# Fitting a helical minibinder to sialate O-acetylesterase

This site on sialate O-acetylesterase poses a problem of mixed chemistry. It consists mostly of loops rich in histidine, tyrosine and glycine, so a binder must cover aromatic rings while accommodating polar side chains and exposed backbone.

Target sequence: MPTMLPTLAAVGLALAATTPSTTPPPSKPTFKVFLLAGQSNMEGQAVVALDHPEHYNGGRGNLVNTMKDPKLATRMSHLRDSKRDSKRDSKGDADGDWTVRDDAFCWYRTDRGELKAGPLSIGFAGYPGREHFGPELQIGHLLADAFAEPVLLIKTAWGGKNLHVDFRPPSAGGTVGPYYTRMLEEYAEGVRDARRRFPALRSLQPELAGFIWFQGWNDMYVDGGIDAYPDNLVHLAADLREHFDDPDLPIVVGETGNAGNDRFRAQQRLGTERIPAPSAFVPTRSFLRDPDASPNQGHGHHWFGNAESYFLIGDGLGKATVRLIDPTTNKRDPETSNRN

Starting binder, 94 residues: MTKKDLKELQRILYQALEVVMDSEDGEEVIEEFREFAKRHPDPDFNIILYILERILNMVFSGEIDKEPEDFFILYNIAVNKAYKVLKEIKKRLE

Here is the predicted structure of the unmutated complex.
């Protein structure tokens, strides 16, 4: 056959074809991994069903009772299977009919060594059993709804750990934090173990799609921790992007320092604003609820264990994460620095 | 107590609330608090210490698996007593 066929197609094809992707697609379909890291508030302090009249404020502000509020019931209804079993009694609600997703999974080794691994539901807080939940619950629902791929949440959340020392990133200088090192080791272990455990992930390629940080209380009580926090956050983000060989890894930072430390909140925001895009700071001040409406009336730095508070925190963190992954970020506004 | 002692107690109590269920860190903070309580005797410190030691033992013995509600009631008793002390510390440091 003659060699004259490609004349018109070659011109149009040559312009498009001369710029092939420099990042070939994965050889296998993927699942998205999200690394959820921090301390006690990322461990999860919200109360599910504890309702002791004296010690849990009669269940005010726990998840079961929060979901009975008509103002919140529609927004939170996905957390619970409404008609799983009509046989109920008042004593089984903590183990009730909580939604179990088949497209989202959590992997979390607590600081005491308990491994919590399974489909996303209630049960992934740092406390034993199923009486608490954290931001992972609503984060996981949002991420699973936003993406067609399966979602894996790896939690590296351990109470009492500060960024300045415990999570200290290598580029900050000094001794690398043992919990920075543990976070990376448990990410790798968690991905491998989740693929073995969960048939839905077994043949898929993992892709780290976001880092979600919810930590800061302890840095208010270590020498130099508040002042160093912005630089430590920038170093943390840079070192994670280097470790995972992804300069565009989305970084989401949740505001902490509730119960009265505006200086620390300002430092946390400053550090997050210094992290190169894609990055986001999630304000959480408006998610605090009245201690008299909350299960743990004395626990200010733990959001009084309030279930609405932790739902809103997870909702904010999850929405920010979805927005950062959205490719519409290519319409950034370059003129904000150059215009009047 | 001096202002330095109050800040030390504040750090110890906040850390205990964060790590009492963790094996090594829980034992470490309980020992720090025990040493503080020897230097500054107070009946409330002894009550908090007793409960925190019970909590740590219940977690690692597996006793919590049988009656988790009783564990969380006991835990919240210690937490509420610690927060009462923390509130007084905050007032005195201001």
């Amino acid at each position: 056959m003659p060699t004259m066929l490609p004349t018109l197609a070659a011109v149009g094809l040559a312009l498009a074809a001369t710029t092939p992707s420099t990042t070939p697609p994965p050889s296998k379909p993927t699942f998205k991994v999200f690394l959820l890291a921090g301390q006690s508030n990322m461990e999860g302090q919200a109360v599910v069903a504890l309702d002791h009249p004296e010690h849990y404020n009669g269940g005010r502000g726990n998840l079961v009772n929060t979901m009975k509020d008509p103002k919140l019931a529609t927004r939170m209804s996905h957390l619970r299977d409404s008609k799983r079993d009509s046989k109920r009694d008042s004593k089984g609600d903590a183990d009730g009919d909580w939604t179990v997703r088949d497209d989202a999974f959590c992997w979390y080794r607590t600081d005491r060594g308990e491994l919590k691994a399974g489909p996303l539901s209630i049960g992934f807080a740092g406390y034993p059993g199923r009486e608490h939940f954290g931001p992972e619950l609503q984060i996981g629902h949002l991420l699973a709804d936003a993406f067609a791929e399966p979602v894996l949440l790896i939690k590296t959340a351990w109470g009492g750990k500060n960024l300045h020392v415990d999570f200290r990133p290598p580029s900050a200088g000094g001794t690398v934090g043992p919990y920075y090192t543990r976070m990376l080791e448990e990410y790798a272990e968690g991905v491998r173990d989740a693929r073995r455990r969960f048939p839905a992930l077994r043949s898929l390629q993992p892709e780290l799609a976001g880092f979600i940080w919810f930590q800061g209380w302890n840095d208010m009580y270590v020498d130099g921790g508040i002042d160093a926090y912005p630089d430590n956050l920038v170093h943390l983000a840079a070192d994670l992007r280097e470790h995972f060989d992804d300069p565009d890894l989305p970084i989401v930072v949740g505001e902490t320092g509730n119960a009265g430390n505006d200086r620390f909140r300002a430092q946390q925001r400053l550090g997050t604003e210094r992290i190169p895009a894609p990055s986001a700071f999630v304000p959480t001040r408006s998610f605090l609820r009245d201690p008299d409406a909350s299960p743990n009336q004395g626990h200010g730095h733990h959001w009084f264990g309030n279930a609405e508070s932790y739902f809103l925190i997870g909702d904010g963190l999850g929405k920010a994460t979805v927005r950062l992954i959205d490719p519409t970020t290519n319409k950034r506004d370059p003129e904000t620095s150059n215009r009047n | 107590m001096t202002k330095k002692d109050l800040k030390e107690l504040q750090r110890i109590l906040y850390q205990a609330l964060e790590v009492v269920m963790d094996s090594e860190d829980g034992e470490e903070v309980i020992e720090e608090f025990r040493e503080f309580a020897k230097r500054h005797p107070d009946p409330d410190f002894n009550i908090i210490l007793y409960i925190l030691e019970r909590i740590l033992n219940m977690v690692f013995s597996g006793e919590i698996d049988k009656e988790p509600e009783d564990f969380f009631i006991l835990y919240n008793i210690a937490v509420n007593k610690a927060y009462k002390v923390l509130k007084e510390i905050k007032k005195r440091l201001e």

All structures and binding changes here come from a model's assessment of each variant's interface, not from measurement. Each variant makes substitutions in the working design, the best binder so far, and is compared with it.

## 1. Ile73Phe

What happens when Ile73Phe puts an aromatic ring on binder helix 4?

Prediction: Binding is expected to stay about the same. Isoleucine rests against target His52 and His55, whereas phenylalanine keeps only His55. Elsewhere, salt bridges form to target Arg112 and Lys161 while hydrogen bonds to Tyr127 and His299 disappear, changes that may offset each other. Ile73 stays.

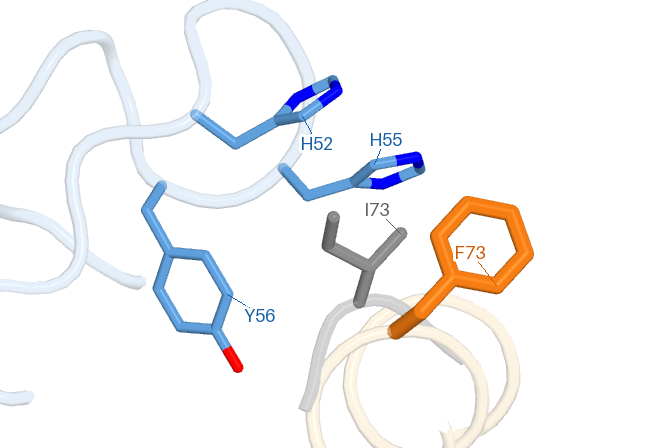
Ile73Phe beside target His52, His55 and Tyr56, with the old side chain gray, the new one orange and target residues blue. Only one of the repeated predictions is pictured each time, with dashes for its possible hydrogen bonds; the text goes by what most predictions agree on, which may be fewer bonds.

## 2. Glu18Asp

How does the site respond when Glu18Asp shortens an acid on helix 1?

Prediction: The variant is a better predicted binder. Glutamate reaches target Gln39, Ser40, Gly159, Gly160, His301 and His302; aspartate retains just the hydrogen bonds to the histidines. Binder Asp65 also gains a salt bridge to target Arg112, so the shorter side chain may let the binder settle differently. This becomes the working design.

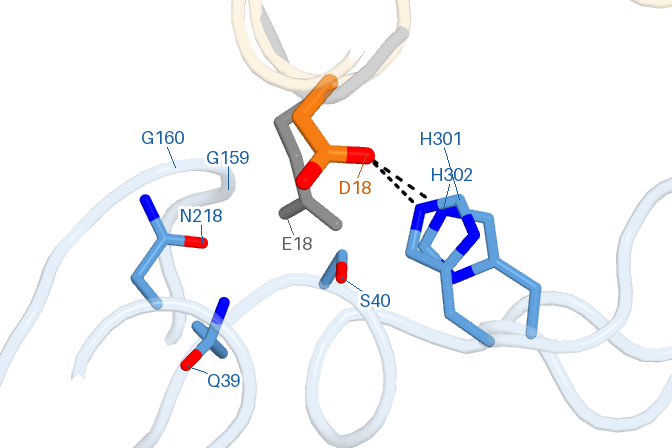
Glu18Asp among target Ser40, Gly160, His301 and His302.

## 3. Val79Gly and Tyr83Glu

What follows from making Val79Gly and Tyr83Glu together on helix 4?

Prediction: The pair is expected to enhance affinity. Glycine gives up most of valine's contact with target His299. Glutamate stays against target Gly298 but loses tyrosine's contacts with His299 and His301. Binder Asn80 gains a hydrogen bond to the target Gly298 backbone, suggesting that less bulk helps the helix meet this loop. Both substitutions are carried forward, their separate effects unknown.

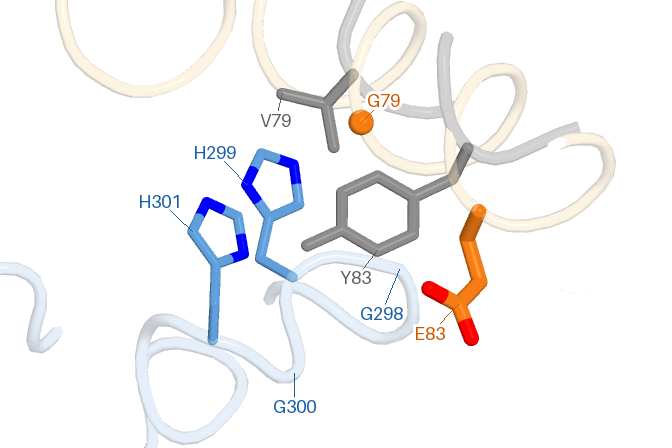
Val79Gly and Tyr83Glu alongside target Gly298, His299 and His301.

## 4. Gln10Ser

Does Gln10Ser, a smaller polar residue on helix 1, make a difference?

Prediction: Computed binding is essentially unchanged. Glutamine lies against target Tyr221, which serine only grazes, so this contact probably contributes little. The working design keeps Gln10.

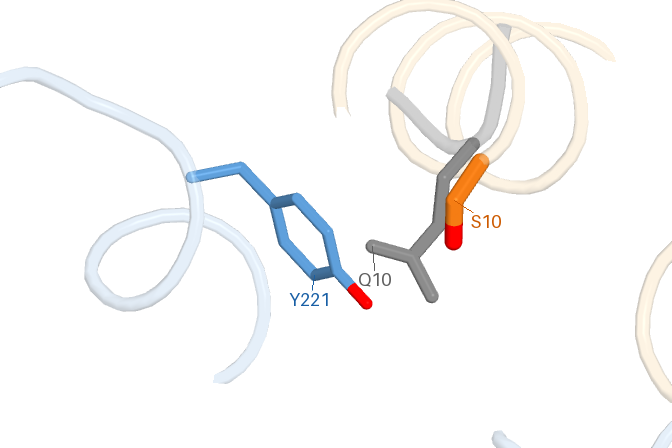
Gln10Ser next to target Tyr221.

## 5. Ile73Thr and Gly79Asp

What if Ile73Thr and Gly79Asp make helix 4 more polar?

Prediction: Modelled binding is much weaker. Threonine still meets target His55, and aspartate adds a hydrogen bond to target His299. However, binder Asp18 and Asn76 lose hydrogen bonds to target His301 and Asn296, respectively. Poorer nonpolar cover for His55 or a charge crowded against the loop could be responsible. Neither substitution is kept.

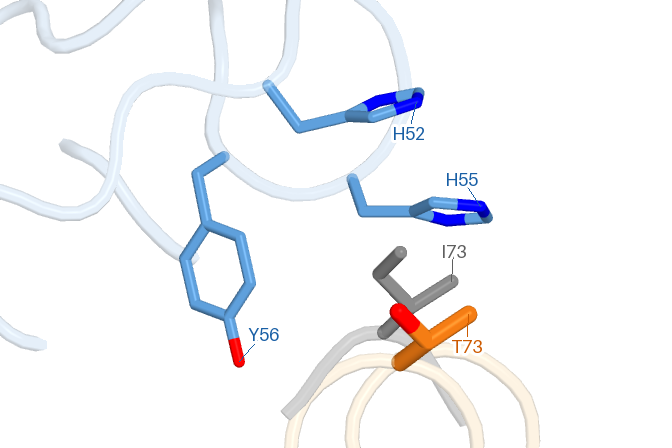
Ile73Thr with target His52, His55 and Tyr56.

## 6. Phe71Asp and Ile73Val

How does the design fare with Phe71Asp and Ile73Val on helix 4?

Prediction: It is a far poorer predicted binder. Phenylalanine covers target Tyr127 and Pro128, while aspartate makes no lasting contact. Valine preserves the contact with target His55 and adds Tyr56. Losing a ring suited to tyrosine and proline surfaces seems the likelier cause, though the pairing prevents a firm assignment. Both are set aside.

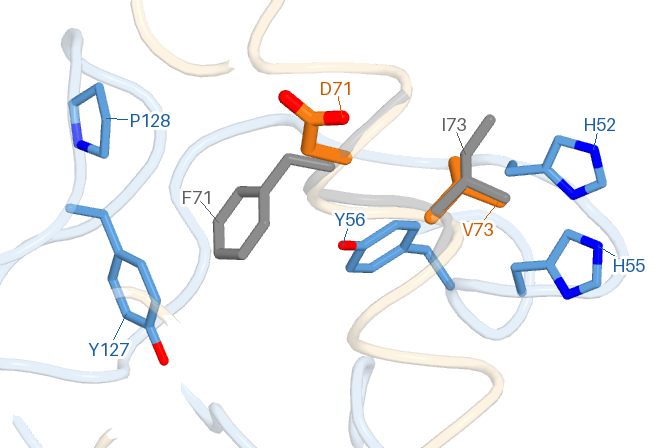
Phe71Asp and Ile73Val near target His55, Tyr56, Tyr127 and Pro128.

## 7. Asp18Glu

What does Asp18Glu do by restoring the longer acid to helix 1?

Prediction: Expected affinity holds roughly level. Both acids now hydrogen-bond to target Ser40 and His302, and glutamate trades the bond to His301 for one to the Gly160 backbone. Aspartate's earlier advantage may therefore depend on the surrounding design. Asp18 remains.

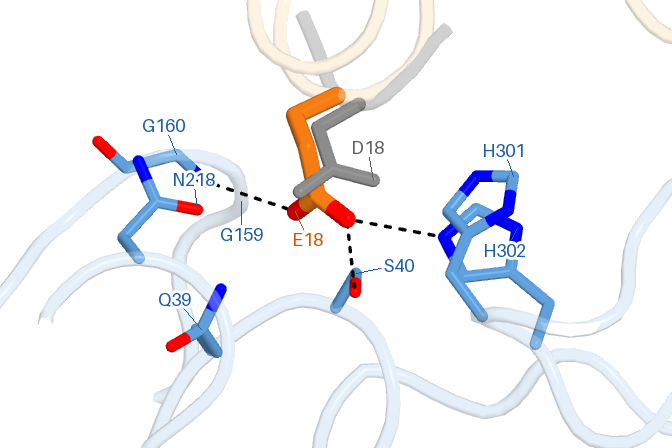
Asp18Glu among target Ser40, Gly160, His301 and His302.

## 8. Asp65Glu

Does extra reach matter when Asp65Glu lengthens an acid in a binder loop?

Prediction: The variant is a comparable predicted binder. Either acid forms a salt bridge with target Arg112 and sits near the like charge of target Glu114, apparently preserving the balance of attraction and repulsion. Asp65 is retained.

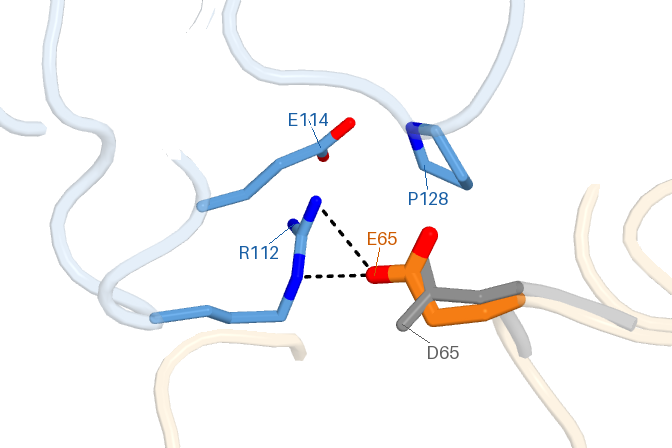
Asp65Glu beside target Arg112, Glu114 and Pro128.

## 9. Asp18Thr, Ile55Leu and Phe60Gln

What comes of combining Asp18Thr on helix 1 with Ile55Leu and Phe60Gln on helix 3?

Prediction: Computed binding is stronger. Threonine gives up aspartate's hydrogen bonds to target Ser40, His301 and His302. It instead nestles against Ser40, hydrogen-bonds to target Asn218 and pairs its backbone with that of target Gly160. A small neutral side chain plausibly costs less to bury here than an acid.

Binder positions 55 and 60 have no persistent target contact before or after, but binder Met21 and Val59 now meet target Arg112, so indirect effects are possible. All three substitutions enter the working design, with no one of them singled out as the cause.

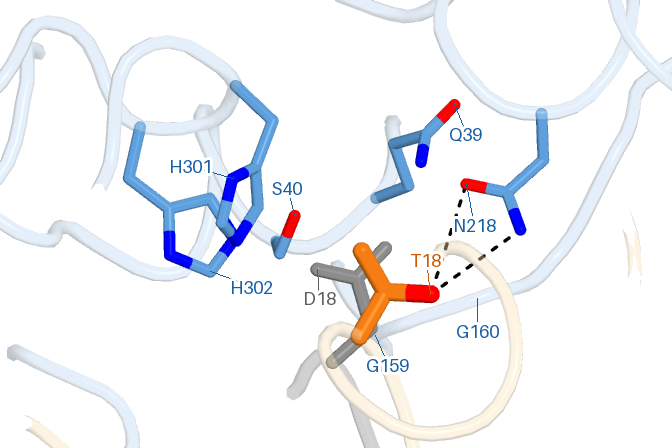
Asp18Thr among target Ser40, Gly160, Asn218, His301 and His302.

## 10. Val19Met

How does Val19Met behave in the loop after helix 1?

Prediction: Little change in affinity is expected. Both side chains lie against target Gly160, and methionine's extra length finds no new partner. Binder Gln15 loses its hydrogen bond to target Asn218 without evident cost. Val19 stays.

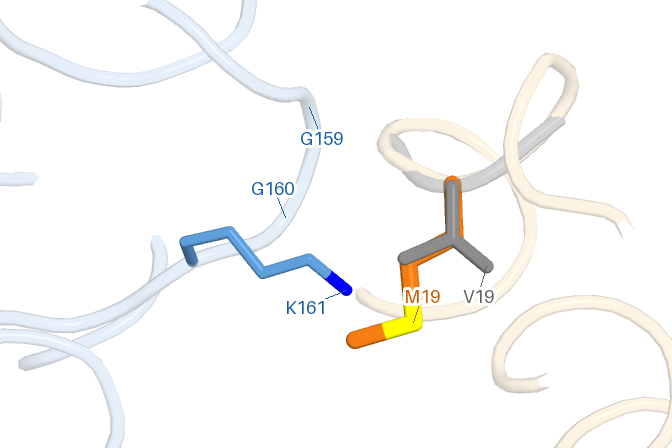
Val19Met near target Gly159, Gly160 and Lys161.

## 11. Tyr75Met

What happens when Tyr75Met exchanges a ring on helix 4 for a flexible chain?

Prediction: The substitution is expected to reduce affinity. Tyrosine leans on target His299 and hydrogen-bonds to His302, whereas methionine only brushes target Tyr127 and His299. Binder Thr18 also loses its bond to target Asn218. A flat ring with a polar tip seems better matched to these histidines, and Tyr75 is kept.

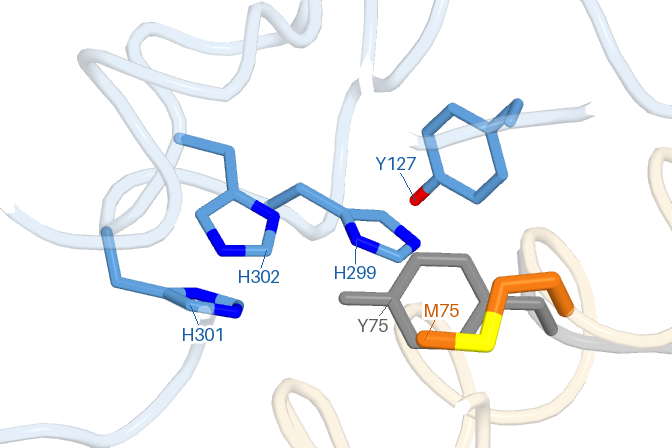
Tyr75Met with target Tyr127, His299, His301 and His302.

## 12. Tyr14Ile, Ile64Asp and Asn76Leu

What is the joint effect of Tyr14Ile on helix 1, Ile64Asp in a loop and Asn76Leu on helix 4?

Prediction: Modelled binding is far weaker. Ile14 keeps target Tyr221 but loses tyrosine's reach to Trp217 and His301. Asp64 exchanges contact with target Pro128 for a salt bridge to Arg112. Leu76 remains against the target, but cannot make asparagine's side-chain hydrogen bonds to His299 and the His55 backbone. The binder also shifts position. Lost aromatic contact and lost polar pairing may both contribute, and none of the three is adopted.

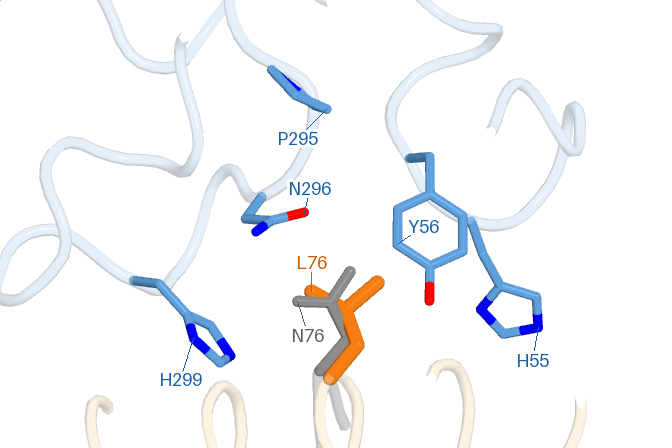
Asn76Leu among target His55, Tyr56, Asn296 and His299.

## 13. Glu83Tyr and Arg92Glu

How do Glu83Tyr and Arg92Glu, toward the end of helix 4, affect the design?

Prediction: The result is a poorer predicted binder. Tyrosine touches target Gly298 just as glutamate does, and binder position 92 has no stable target contact either way. The contacts do not explain the decline. The working design is unchanged.

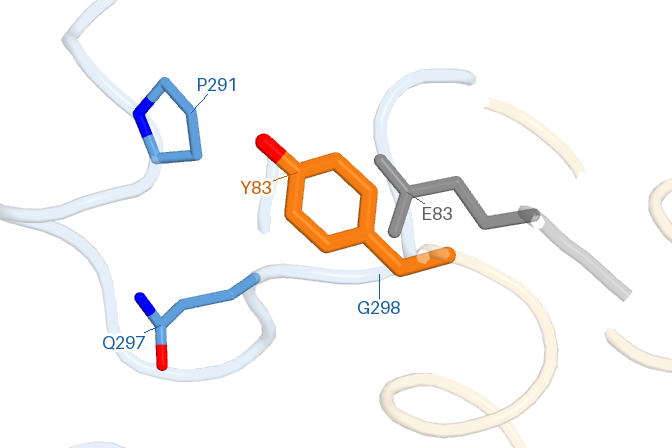
Glu83Tyr beside target Pro291, Gln297 and Gly298.

## 14. Ile73Asn and Ile77Gln

What if Ile73Asn and Ile77Gln place amides on successive turns of helix 4?

Prediction: The pair is expected to reduce affinity sharply. Both isoleucines press against target His55. With amides there, the binder moves: Asn73 only skims target Lys161, and Gln77 has no consistent partner. Nonpolar cover for His55 probably helps seat the helix. Both isoleucines stay.

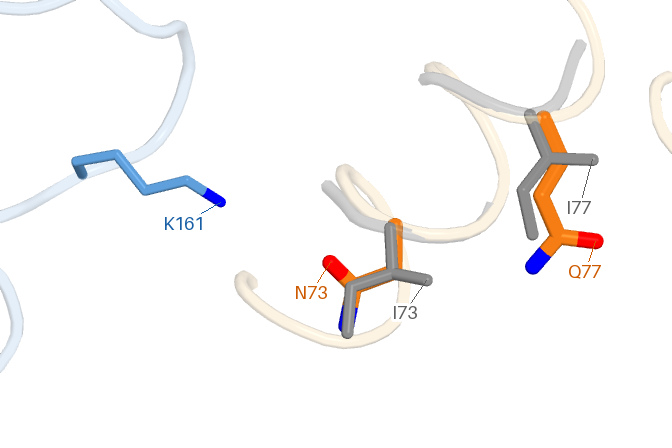
Ile73Asn and Ile77Gln with target Lys161, the old binder overlaid on the new pose.

## What this target wants from a binder

The best design is variant 9, a far better predicted binder than the start. Relative to that sequence it carries Glu18Thr, Ile55Leu, Phe60Gln, Val79Gly and Tyr83Glu.

Final sequence: MTKKDLKELQRILYQALTVVMDSEDGEEVIEEFREFAKRHPDPDFNIILYILERLLNMVQSGEIDKEPEDFFILYNIAGNKAEKVLKEIKKRLE

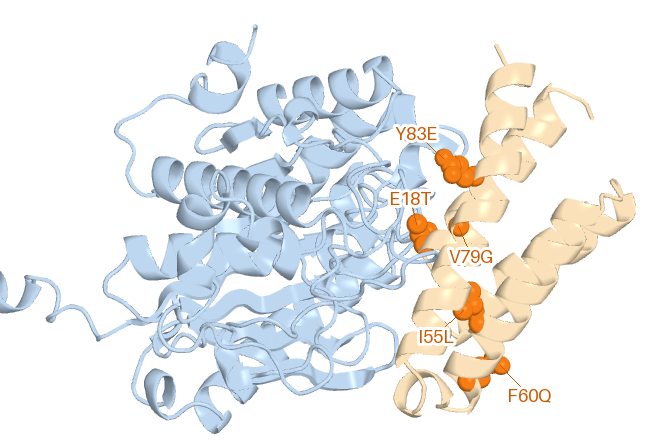
The final complex, with the target pale blue, the binder pale orange and side chains that differ from the start as orange spheres.

The predictions favor an interface carried by helices 1 and 4. On helix 1, they favor aromatic Tyr14 against target Trp217, Tyr221 and His301, and a compact polar residue at binder position 18 near target Ser40, Gly160 and Asn218.

On helix 4, they favor Phe71 against target Tyr127, and sizeable nonpolar side chains at positions 73 and 77 over target His55. Binder Phe72 also makes broad contact, though it is never varied. Binder Tyr75 and Asn76 supply hydrogen bonds to the target's His299 loop, with the binder's Gly79 and Glu83 preferred as a pair alongside. Binder positions 10, 19 and 65 tolerate the alternatives tried.

The predictions argue against removing the interface rings, putting polar residues over target His55, or making binder position 76 nonpolar. The case for binder Tyr75 rests on a single substitution; the other warnings are inferred from combinations.